The target is a bacterial protein of the Uma2 endonuclease family, and the sequence used here may be just one domain of it. Its binding site spans several helices, a short stretch of strand and the loops around them, mixing hydrophobic side chains with many arginines.

Target sequence: MATTDDPRSAESEERARQMFGPGPRRLRWTADQYYRLAELGFFRNRRVELIGGDIIEMSAVKPPHSIGIDLLGDALRAAFGPGHRVRIQQPLDMGRRTQPEPDAAVVAGEARDFIEHPTTALLVVEVSDSSLRYDRRVKSHYYAHAGIADYWIVNLIDRQLEIYRKPGPDPSRAGRLAYAEVTIVPPTGSASPPAKPDAVIAVVDLLP

Starting minibinder, 76 residues: EDEDEDEDEPSEDDTVIYMPRALKDAIMNGELGEEELEEIKKGLDGDPIAAKRERIPLRALIRDLDDDSDSDEEEE

This is the structural model for those sequences.
């Protein structure tokens, strides 16, 4: 018998190919495809956003989060006043693969100026409950990449404001961007946006 | 230091919507009729036949800065 083929050897080679060969990759959606799905009704009754080519379905808004968004809207409109638009849970256009829907974004201008989604904002704010890790890690990465100079997290879990500023290259992770300044403000403190330095927003006014 | 361990935990309430490439292509090319589209949309609401919601590690949601490459969309 000339053959010396070992069935275990052939199966081992197949298993190694299955384990270490190319596997299926998660598809990446473009903004055009994402909005086409929206036009077709695929996101009816869903809170979604496009982040780095992934369509993320977010959790339902619970009452503390809803109250936080209302308080935030009131505070931002009072602080920025005329000449600014506070957009609530509306898209920002951050490129071909990233269309976030922050809880709030402050842009310069009037409502009718935004025939297309804004490509930047003076301030972006997320109200965070179960999404805290996502808002700190994933959303901050994409907002830093988009050059958003002032990013706030209203942290409902720890009852504090987190302020992220000075987006730029992350010295500890080549090819990635991060915020160089992160400030935690307790409920007894306040914050002023750089875009409106005379405005003082008490952190307790943002917390339910 | 435990700085990267938080990126391994899935989001508790957020999920990725996913569907197979063949289905994506059929939808984008207009190859499905209204009844077929409604059936797929029903799957998104309750059963993940048309789209799979997955909880994945947070680090998998952070991609390279030059993600406009089309090569990542052409796996077969």
């Amino acid at each position: 018998m000339a053959t010396t083929d070992d069935p275990r050897s052939a199966e081992s080679e197949e298993r190694a190919r299955q384990m270490f060969g190319p596997g299926p990759r998660r598809l990446r959606w473009t903004a055009d495809q994402y909005y086409r799905l929206a036009e077709l009704g695929f996101f009816r009754n869903r809170r979604v956003e496009l982040i780095g080519g992934d369509i993320i379905e977010m959790s339902a808004v619970k009452p503390p989060h809803s109250i936080g968004i209302d308080l935030l809207g009131d505070a931002l409109r009072a602080a920025f006043g005329p000449g600014h638009r506070v957009r609530i849970q509306q898209p920002l256009d951050m490129g071909r693969r990233t269309q976030p829907e922050p809880d709030a974004a402050v842009v310069a201008g009037e409502a009718r100026d935004f025939i297309e989604h804004p490509t930047t904002a003076l301030l972006v704010v997320e109200v965070s409950d179960s999404s805290l890790r996502y808002d700190r890690r994933v959303k901050s990465h994409y907002y830093a990449h988009a050059g958003i100079a002032d990013y706030w997290i209203v942290n409902l879990i720890d009852r504090q404001l987190e302020i992220y500023r000075k987006p730029g290259p992350d010295p500890s992770r080549a090819g990635r961007l991060a915020y160089a300044e992160v400030t935690i403000v307790p409920p007894t403190g306040s914050a002023s946006p750089p875009a409106k330095p005379d405005a003082v927003i008490a952190v307790v006014d943002l917390l339910p | 230091e435990d700085e990267d361990e938080d990126e391994d935990e899935p989001s508790e309430d957020d999920t990725v919507i996913y569907m197979p490439r063949a289905l994506k292509d059929a939808i984008m090319n207009g190859e499905l009729g209204e009844e077929e589209l409604e059936e797929i949309k029903k799957g998104l609401d309750g059963d993940p036949i048309a789209a799979k919601r997955e909880r994945i590690p947070l680090r998998a949601l952070i991609r390279d800065l030059d993600d406009d490459s089309d090569s990542d969309e052409e796996e077969e």

The binder pairs its first strand with the target's strand at Ile55 and Glu57, and sets two helices against the region around target Trp29, Leu37 and Phe42. A long binder loop runs past target Tyr134, Val138 and Tyr142, while both acidic ends reach toward arginines.

All structures and binding effects here are computed, and only experiments could confirm them. Each mutant is compared with the parent sequence, meaning the best design up to that point.

## Mutant 1: L44Q

With L44Q, predicted affinity decreases. Leu44, in the binder's third helix, packs against target Phe42 and hydrogen bonds through its backbone to target Arg46. The mutant has no reliable pose, so its contacts are unknown, but polar glutamine plausibly suits this aromatic neighborhood less well than leucine. The parent sequence stays.

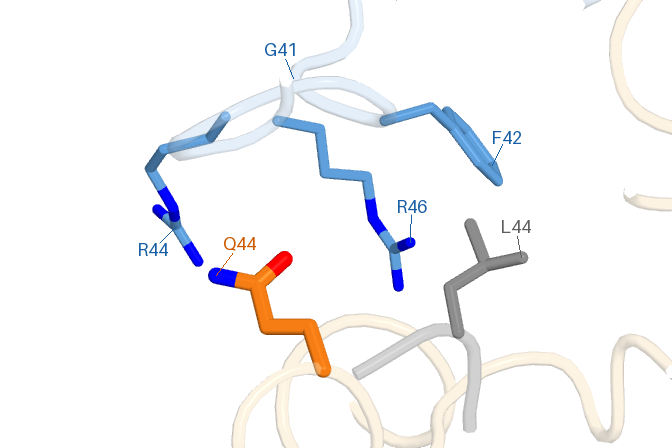
L44Q on the parent pose near target Gly41, Phe42, Arg44 and Arg46, with the old side chain gray, the new one orange and target residues blue. These views use one predicted model apiece and draw its polar contacts as dashes; the text goes by what most predictions agree on, which may be fewer bonds.

## Mutant 2: T15F

T15F leaves predicted binding about the same and is not kept. Thr15, in the binder's first strand, makes a backbone-to-backbone hydrogen bond with target Glu57, and phenylalanine preserves it. Both residues sit comfortably in strands, which may explain the tolerance. Elsewhere, binder Asp6 loses target Arg133 and binder Arg21 loses target Leu27, at no evident net cost.

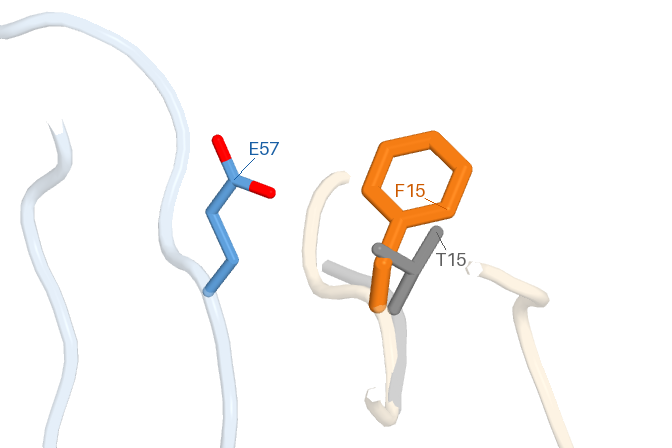
T15F beside target Glu57, with the old binder overlaid on the new pose.

## Mutant 3: T15D

The T15D mutant is predicted to bind more weakly and is discarded. It cannot be placed with confidence, so the fate of the backbone bond to target Glu57 is unclear. Since bulky phenylalanine is tolerated here, size is an unlikely cause. Aspartate favors strands poorly and brings a negative charge near a glutamate, and either could matter.

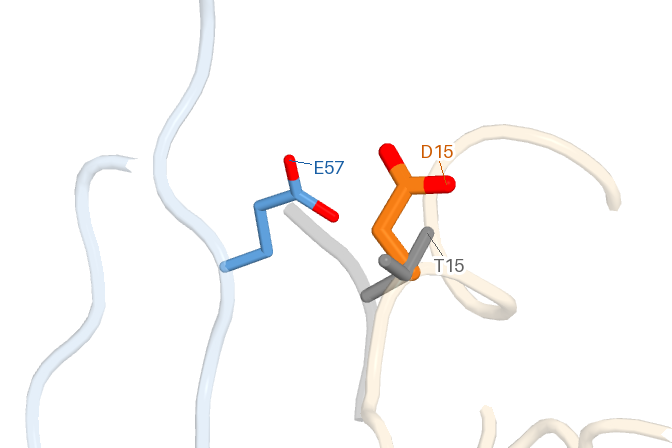
T15D beside target Glu57.

## Mutant 4: E3Y and E73K

Together, E3Y and E73K make little difference to predicted affinity, and neither is retained. Glu3, in the binder's first helix, has no consistent target contact, while Glu73 in the tail forms a salt bridge with target Arg97. Lysine cannot make that bridge, which hints that it is dispensable, although the mutant's pose is too uncertain to check.

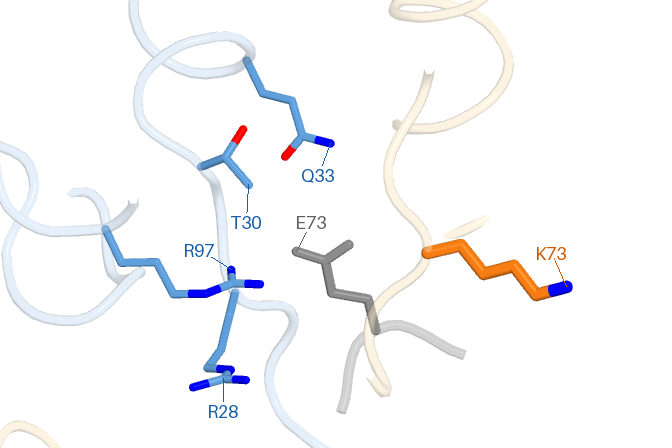
E73K on the parent pose, with target Arg28, Thr30, Gln33 and Arg97.

## Mutant 5: E75K

Predicted binding is essentially unchanged by E75K, so the parent sequence stands. Glu75, next to the binder's last residue, rests against target Arg25 and forms a salt bridge with it. No dependable pose emerges for the lysine version. A charge pair on an exposed, probably mobile tail may contribute little, because water competes for both partners.

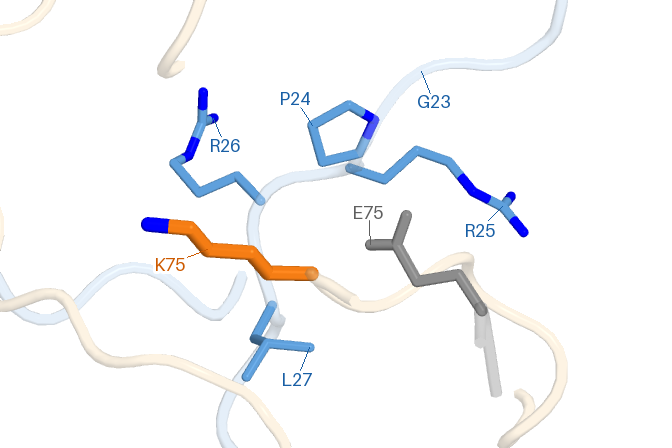
E75K on the parent pose, near the target stretch from Gly23 to Leu27.

## Mutant 6: K41I

K41I is predicted to impair binding and is dropped. In the binder's third helix, Lys41 lies against target Gly41 and Phe42 and hydrogen bonds to the backbone of target Leu40. Lysine offers both a greasy stem for packing and an amine for bonding. Isoleucine is shorter and lacks the amine, a possible explanation that the mutant's uncertain pose cannot confirm.

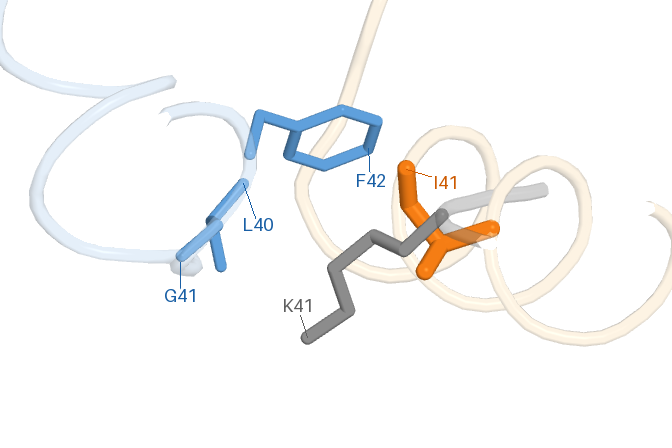
K41I on the parent pose, with target Leu40, Gly41 and Phe42.

## Mutant 7: L44G and D70E

The modelled interface deteriorates with L44G and D70E, and both are left behind. Glycine removes the side chain that meets target Phe42 and tends to loosen helices. In the tail, glutamate keeps the charge that binder Asp70 uses to pair with target Arg97. Position 44 is the likelier cause given L44Q, but the changes come together and yield no trustworthy pose.

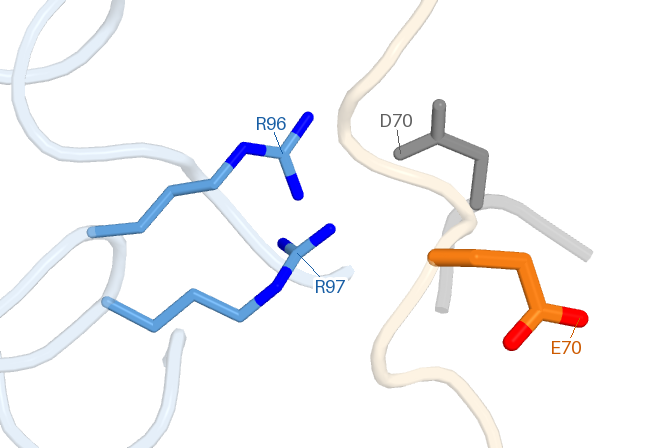
D70E on the parent pose, near target Arg96 and Arg97.

## Mutant 8: E73Q

E73Q has no appreciable effect on predicted affinity and is not adopted. The neutral glutamine gives up the salt bridge to target Arg97 and finds no lasting replacement. Binder Glu7 also loses its bridge to target Arg173. This single change supports the earlier hint that the charge at binder position 73 matters little.

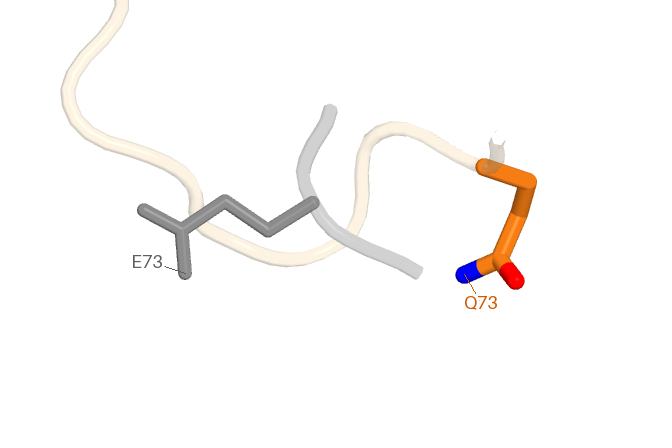
E73Q, with the old binder overlaid on the new pose and no target residue close enough to draw.

## Mutant 9: E7F

With E7F, the binder is expected to be about as strong as before, and the parent sequence remains. Glu7, in the first helix, packs against target Arg137 and pairs with target Arg173. Phenylalanine trades the salt bridge for packing against target Arg137 and Arg176, as aromatic rings often do with arginine. The binder's tail gains contacts with target Arg28 and Arg97 while its helices shed a few, and these shifts seem to balance.

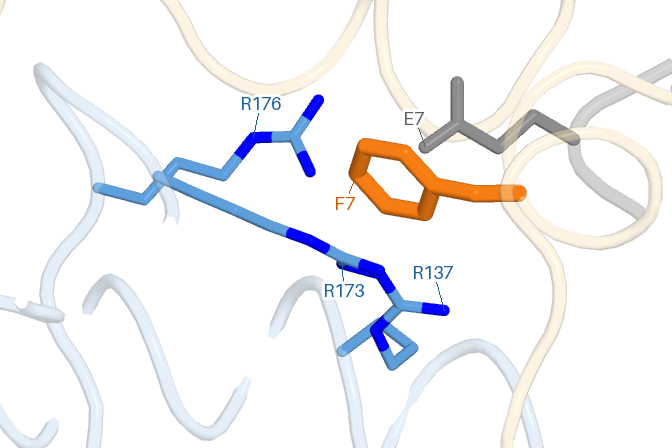
E7F among target Arg137, Arg173 and Arg176.

## Mutant 10: P20S and I49F

Combining P20S and I49F is predicted to make binding much tighter, and this becomes the parent sequence. Binder position 20, just before the second helix, only grazes target Leu27 as either proline or serine. Loop position 49 has no steady target contact before or after.

Elsewhere, binder Glu7 gains a salt bridge with target Arg176 and the backbone of binder Pro10 bonds to target Arg133, while binder Leu44 loses its hold on target Phe42 and Arg46. Replacing proline frees the backbone and may let the binder settle differently. Still, the local contacts do not explain the gain, and neither change can be credited alone.

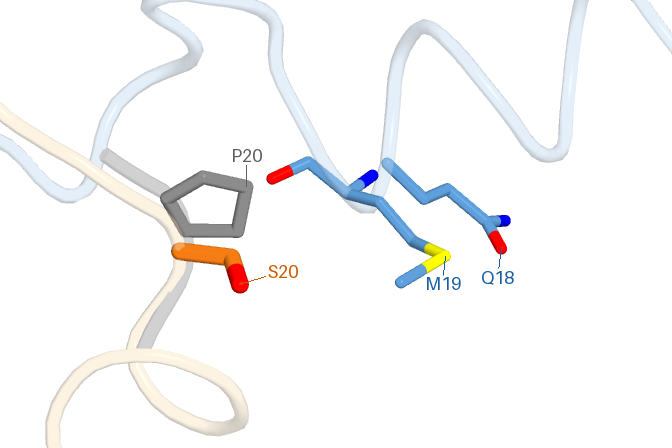
P20S near target Gln18 and Met19.

## Mutant 11: L61Y

Predicted affinity decreases sharply with L61Y, which is rejected. Leu61, in the binder's long loop, nestles among target Ile56, Tyr134 and Val138, and its backbone hydrogen bonds to target Tyr142. The mutant has no convincing pose. Tyrosine's larger, rigid ring and polar hydroxyl probably do not fit a space that leucine fills well.

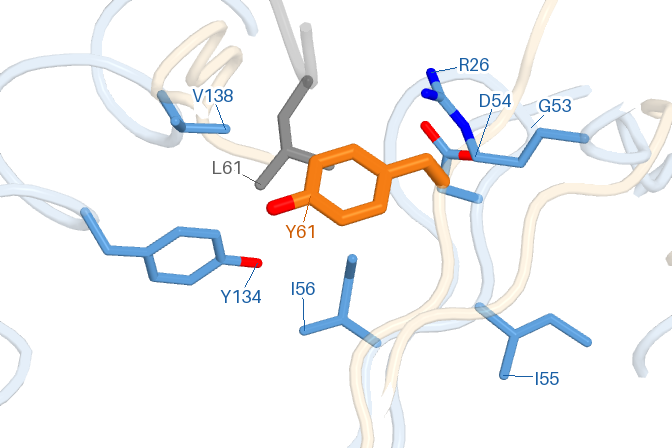
L61Y on the parent pose, with target residues including Asp54, Ile56, Tyr134 and Val138.

## Mutant 12: P48G

The modelled interface improves with P48G, which joins the parent sequence. Pro48, in the loop after the binder's third helix, has no regular target contact, and glycine merely brushes target Pro24. Farther away, binder Leu23 gains packing against target Phe20, while binder Lys24 loses a bond to the backbone of target Arg28. The benefit may be indirect, with a more flexible loop allowing a better fit nearby.

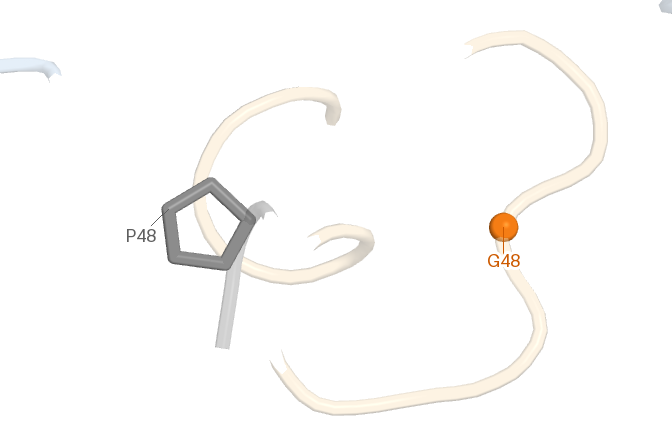
P48G, with the old binder overlaid on the new pose and no target residue within drawing range.

## Mutant 13: S20A and R53K

The mutant carrying S20A and R53K is expected to be a much weaker binder, so neither change is kept. Binder Ser20 lightly touches target Phe20 and the loop that follows, whereas alanine makes no steady contact. Arg53, in the binder's second strand, forms a salt bridge with target Glu57 despite lying near target Arg46. Lysine instead packs against target Ile56 and Tyr134.

The pose shifts, and binder Glu7 loses its bridges to target Arg137, Arg173 and Arg176. New packing by binder Met19 and Leu44 evidently does not compensate. Both changes look conservative, and either could be responsible.

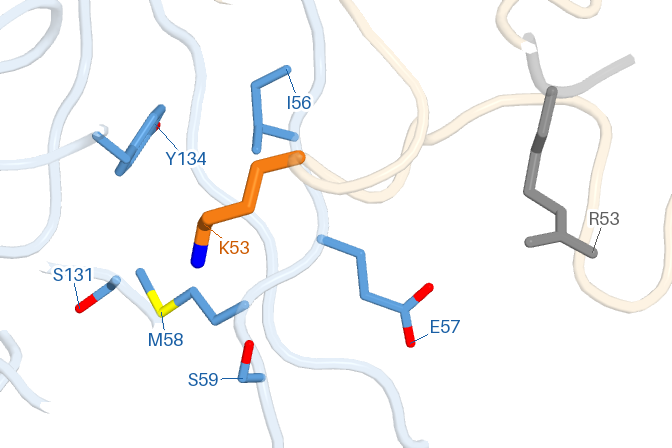
R53K, with the old binder overlaid on the new pose, near target residues including Ile56, Glu57 and Tyr134.

## Mutant 14: P57L

P57L is predicted to impair binding severely and is set aside. Binder Pro57 has no consistent target contact and the mutant has no reliable pose, so contacts offer no explanation. The proline does sit between binder Ile56 and Leu58, which both pack on the target in the starting design, and its rigid ring may hold that loop in shape.

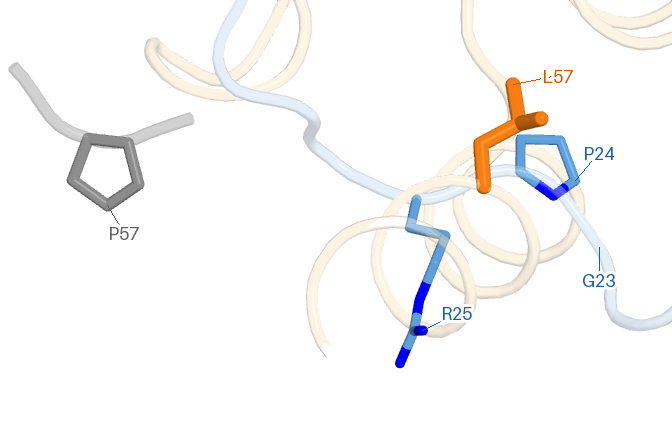
P57L on the parent pose, near target Gly23, Pro24 and Arg25.

## Mutant 15: L44N

L44N is predicted to bind more weakly, leaving the parent sequence in place. By now binder Leu44 only skims target Phe42 and Arg46, and asparagine makes no lasting contact. Binder Ile17, Leu23 and Phe49 lose their packing on target Phe43, Phe20 and Ala16, respectively, despite some new contacts along the target strand. Leucine may therefore support the binder's helix and its neighbors as well as touching the target, which would also fit the glutamine and glycine results.

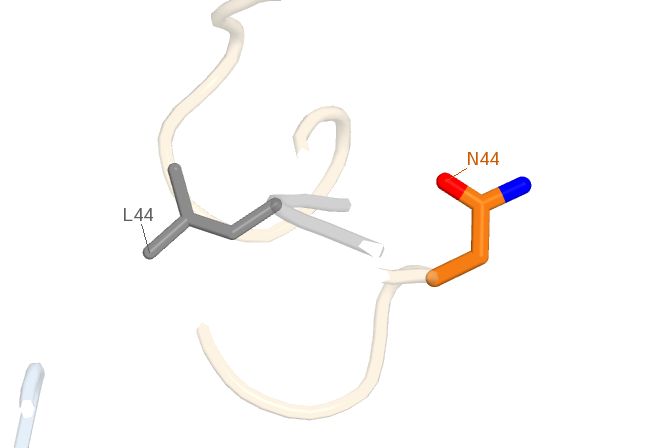
L44N, with the old binder overlaid on the new pose and no target residue near enough to show.

## Mutant 16: G43Q

Predicted affinity increases with G43Q, and the change is carried forward. Neither residue makes steady target contact from this position in the binder's third helix. Elsewhere, binder Arg53 gains packing on target Glu57, and binder Asp64 on target Gly175. Glutamine favors helices far more than glycine does, so a steadier helix is a reasonable inference.

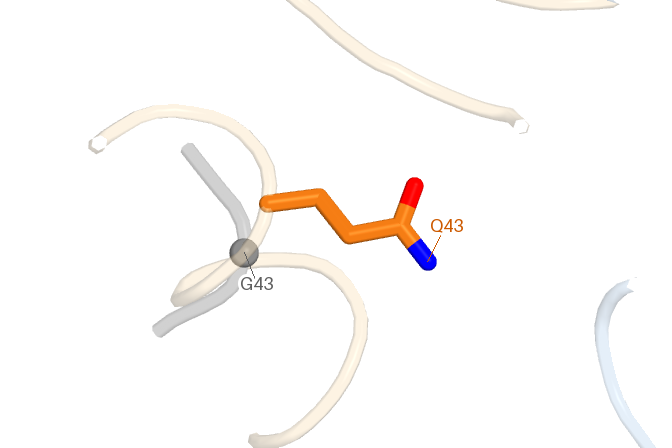
G43Q, with no target residue close enough to draw.

## Mutant 17: R63L

The modelled interface deteriorates badly with R63L, which is not kept. Arg63, in the binder's long loop, forms a salt bridge with target Asp54, hydrogen bonds to the backbone of target Gly52 and packs against target Arg28. Its own backbone bonds to target His141 and Tyr142. The mutant cannot be positioned confidently, but leucine can make neither polar side-chain interaction. Those bonds apparently outweigh any repulsion from target Arg26 and Arg28.

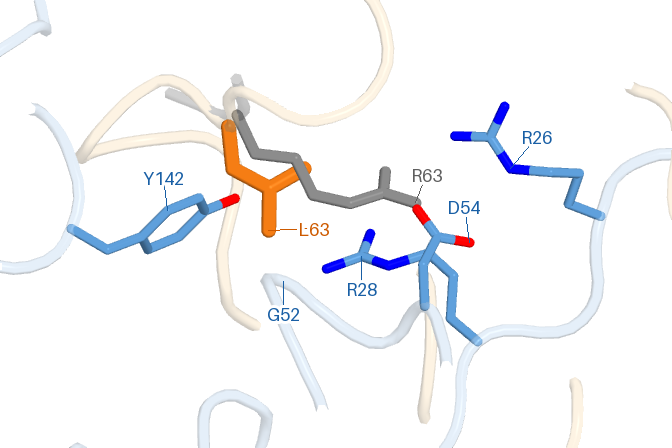
R63L with target Arg26, Arg28, Gly52, Asp54 and Tyr142.

## Mutant 18: D64M

D64M is expected to give a far weaker binder and is discarded. Asp64, in the same binder loop, rests against target Gly175. Methionine keeps that contact and adds target Arg176, yet binder Asp6, Glu7 and Asp13 lose contacts with target Arg133, Arg137 and Ser59, respectively. The local packing does not explain the decline, though aspartate's charge may suit this arginine-rich area better.

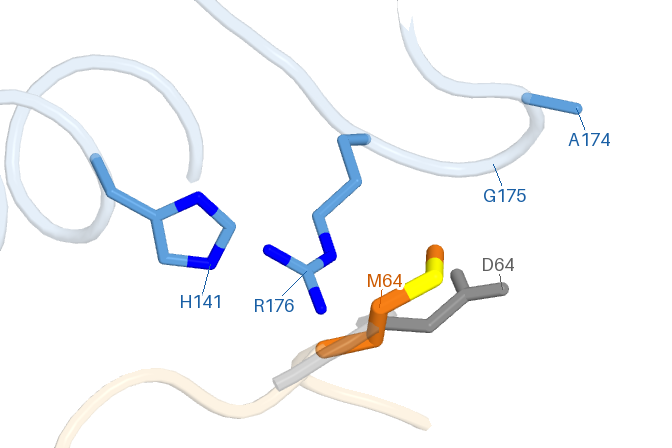
D64M beside target His141, Ala174, Gly175 and Arg176.

## The resulting design

The best design overall is mutant 16, which carries P20S, G43Q, P48G and I49F. It is predicted to bind much more tightly than the starting design, with a confidently modelled interface.

Final sequence: EDEDEDEDEPSEDDTVIYMSRALKDAIMNGELGEEELEEIKKQLDGDGFAAKRERIPLRALIRDLDDDSDSDEEEE

In this model, binder Ser20 hydrogen bonds to the backbone of target Phe20, whose residue is also contacted by binder Ala22, Leu23, Ala26 and Leu32. Binder Phe49 packs against target Ala16 and Arg17. None of these contacts appears in the starting interface.

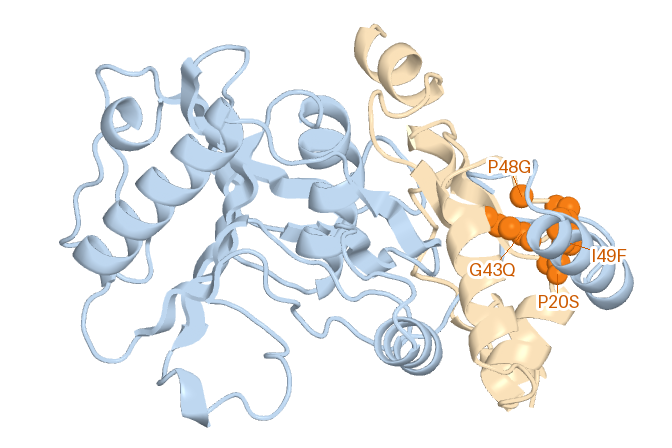
The final complex, with the target pale blue, the binder pale orange and side chains that differ from the start as orange spheres.

## What this target wants

The predictions favor a binder loop with a compact hydrophobic residue at 61, facing target Ile56, Tyr134 and Val138, and arginine at 63 to reach target Asp54 and Gly52. Proline at binder position 57 and aspartate at 64 are worth preserving. The binder's first strand pairs with target Ile55 and Glu57 through backbone bonds, and position 15 accepts threonine or phenylalanine but fares worse with aspartate.

Around target Phe42, the models favor binder Lys41 and Leu44, with helix-friendly glutamine at 43. They also favor binder Gly48 and the Ser20 and Phe49 pair, which accompany new packing on the target helix around Ala16 and Phe20. Tail charges at binder positions 73 and 75 appear expendable, and position 7 takes either an acid or an aromatic ring.

The changes to avoid are a bulky ring at binder position 61, hydrophobic replacements at 41, 57, 63 or 64, polar amides at 44, and S20A combined with R53K.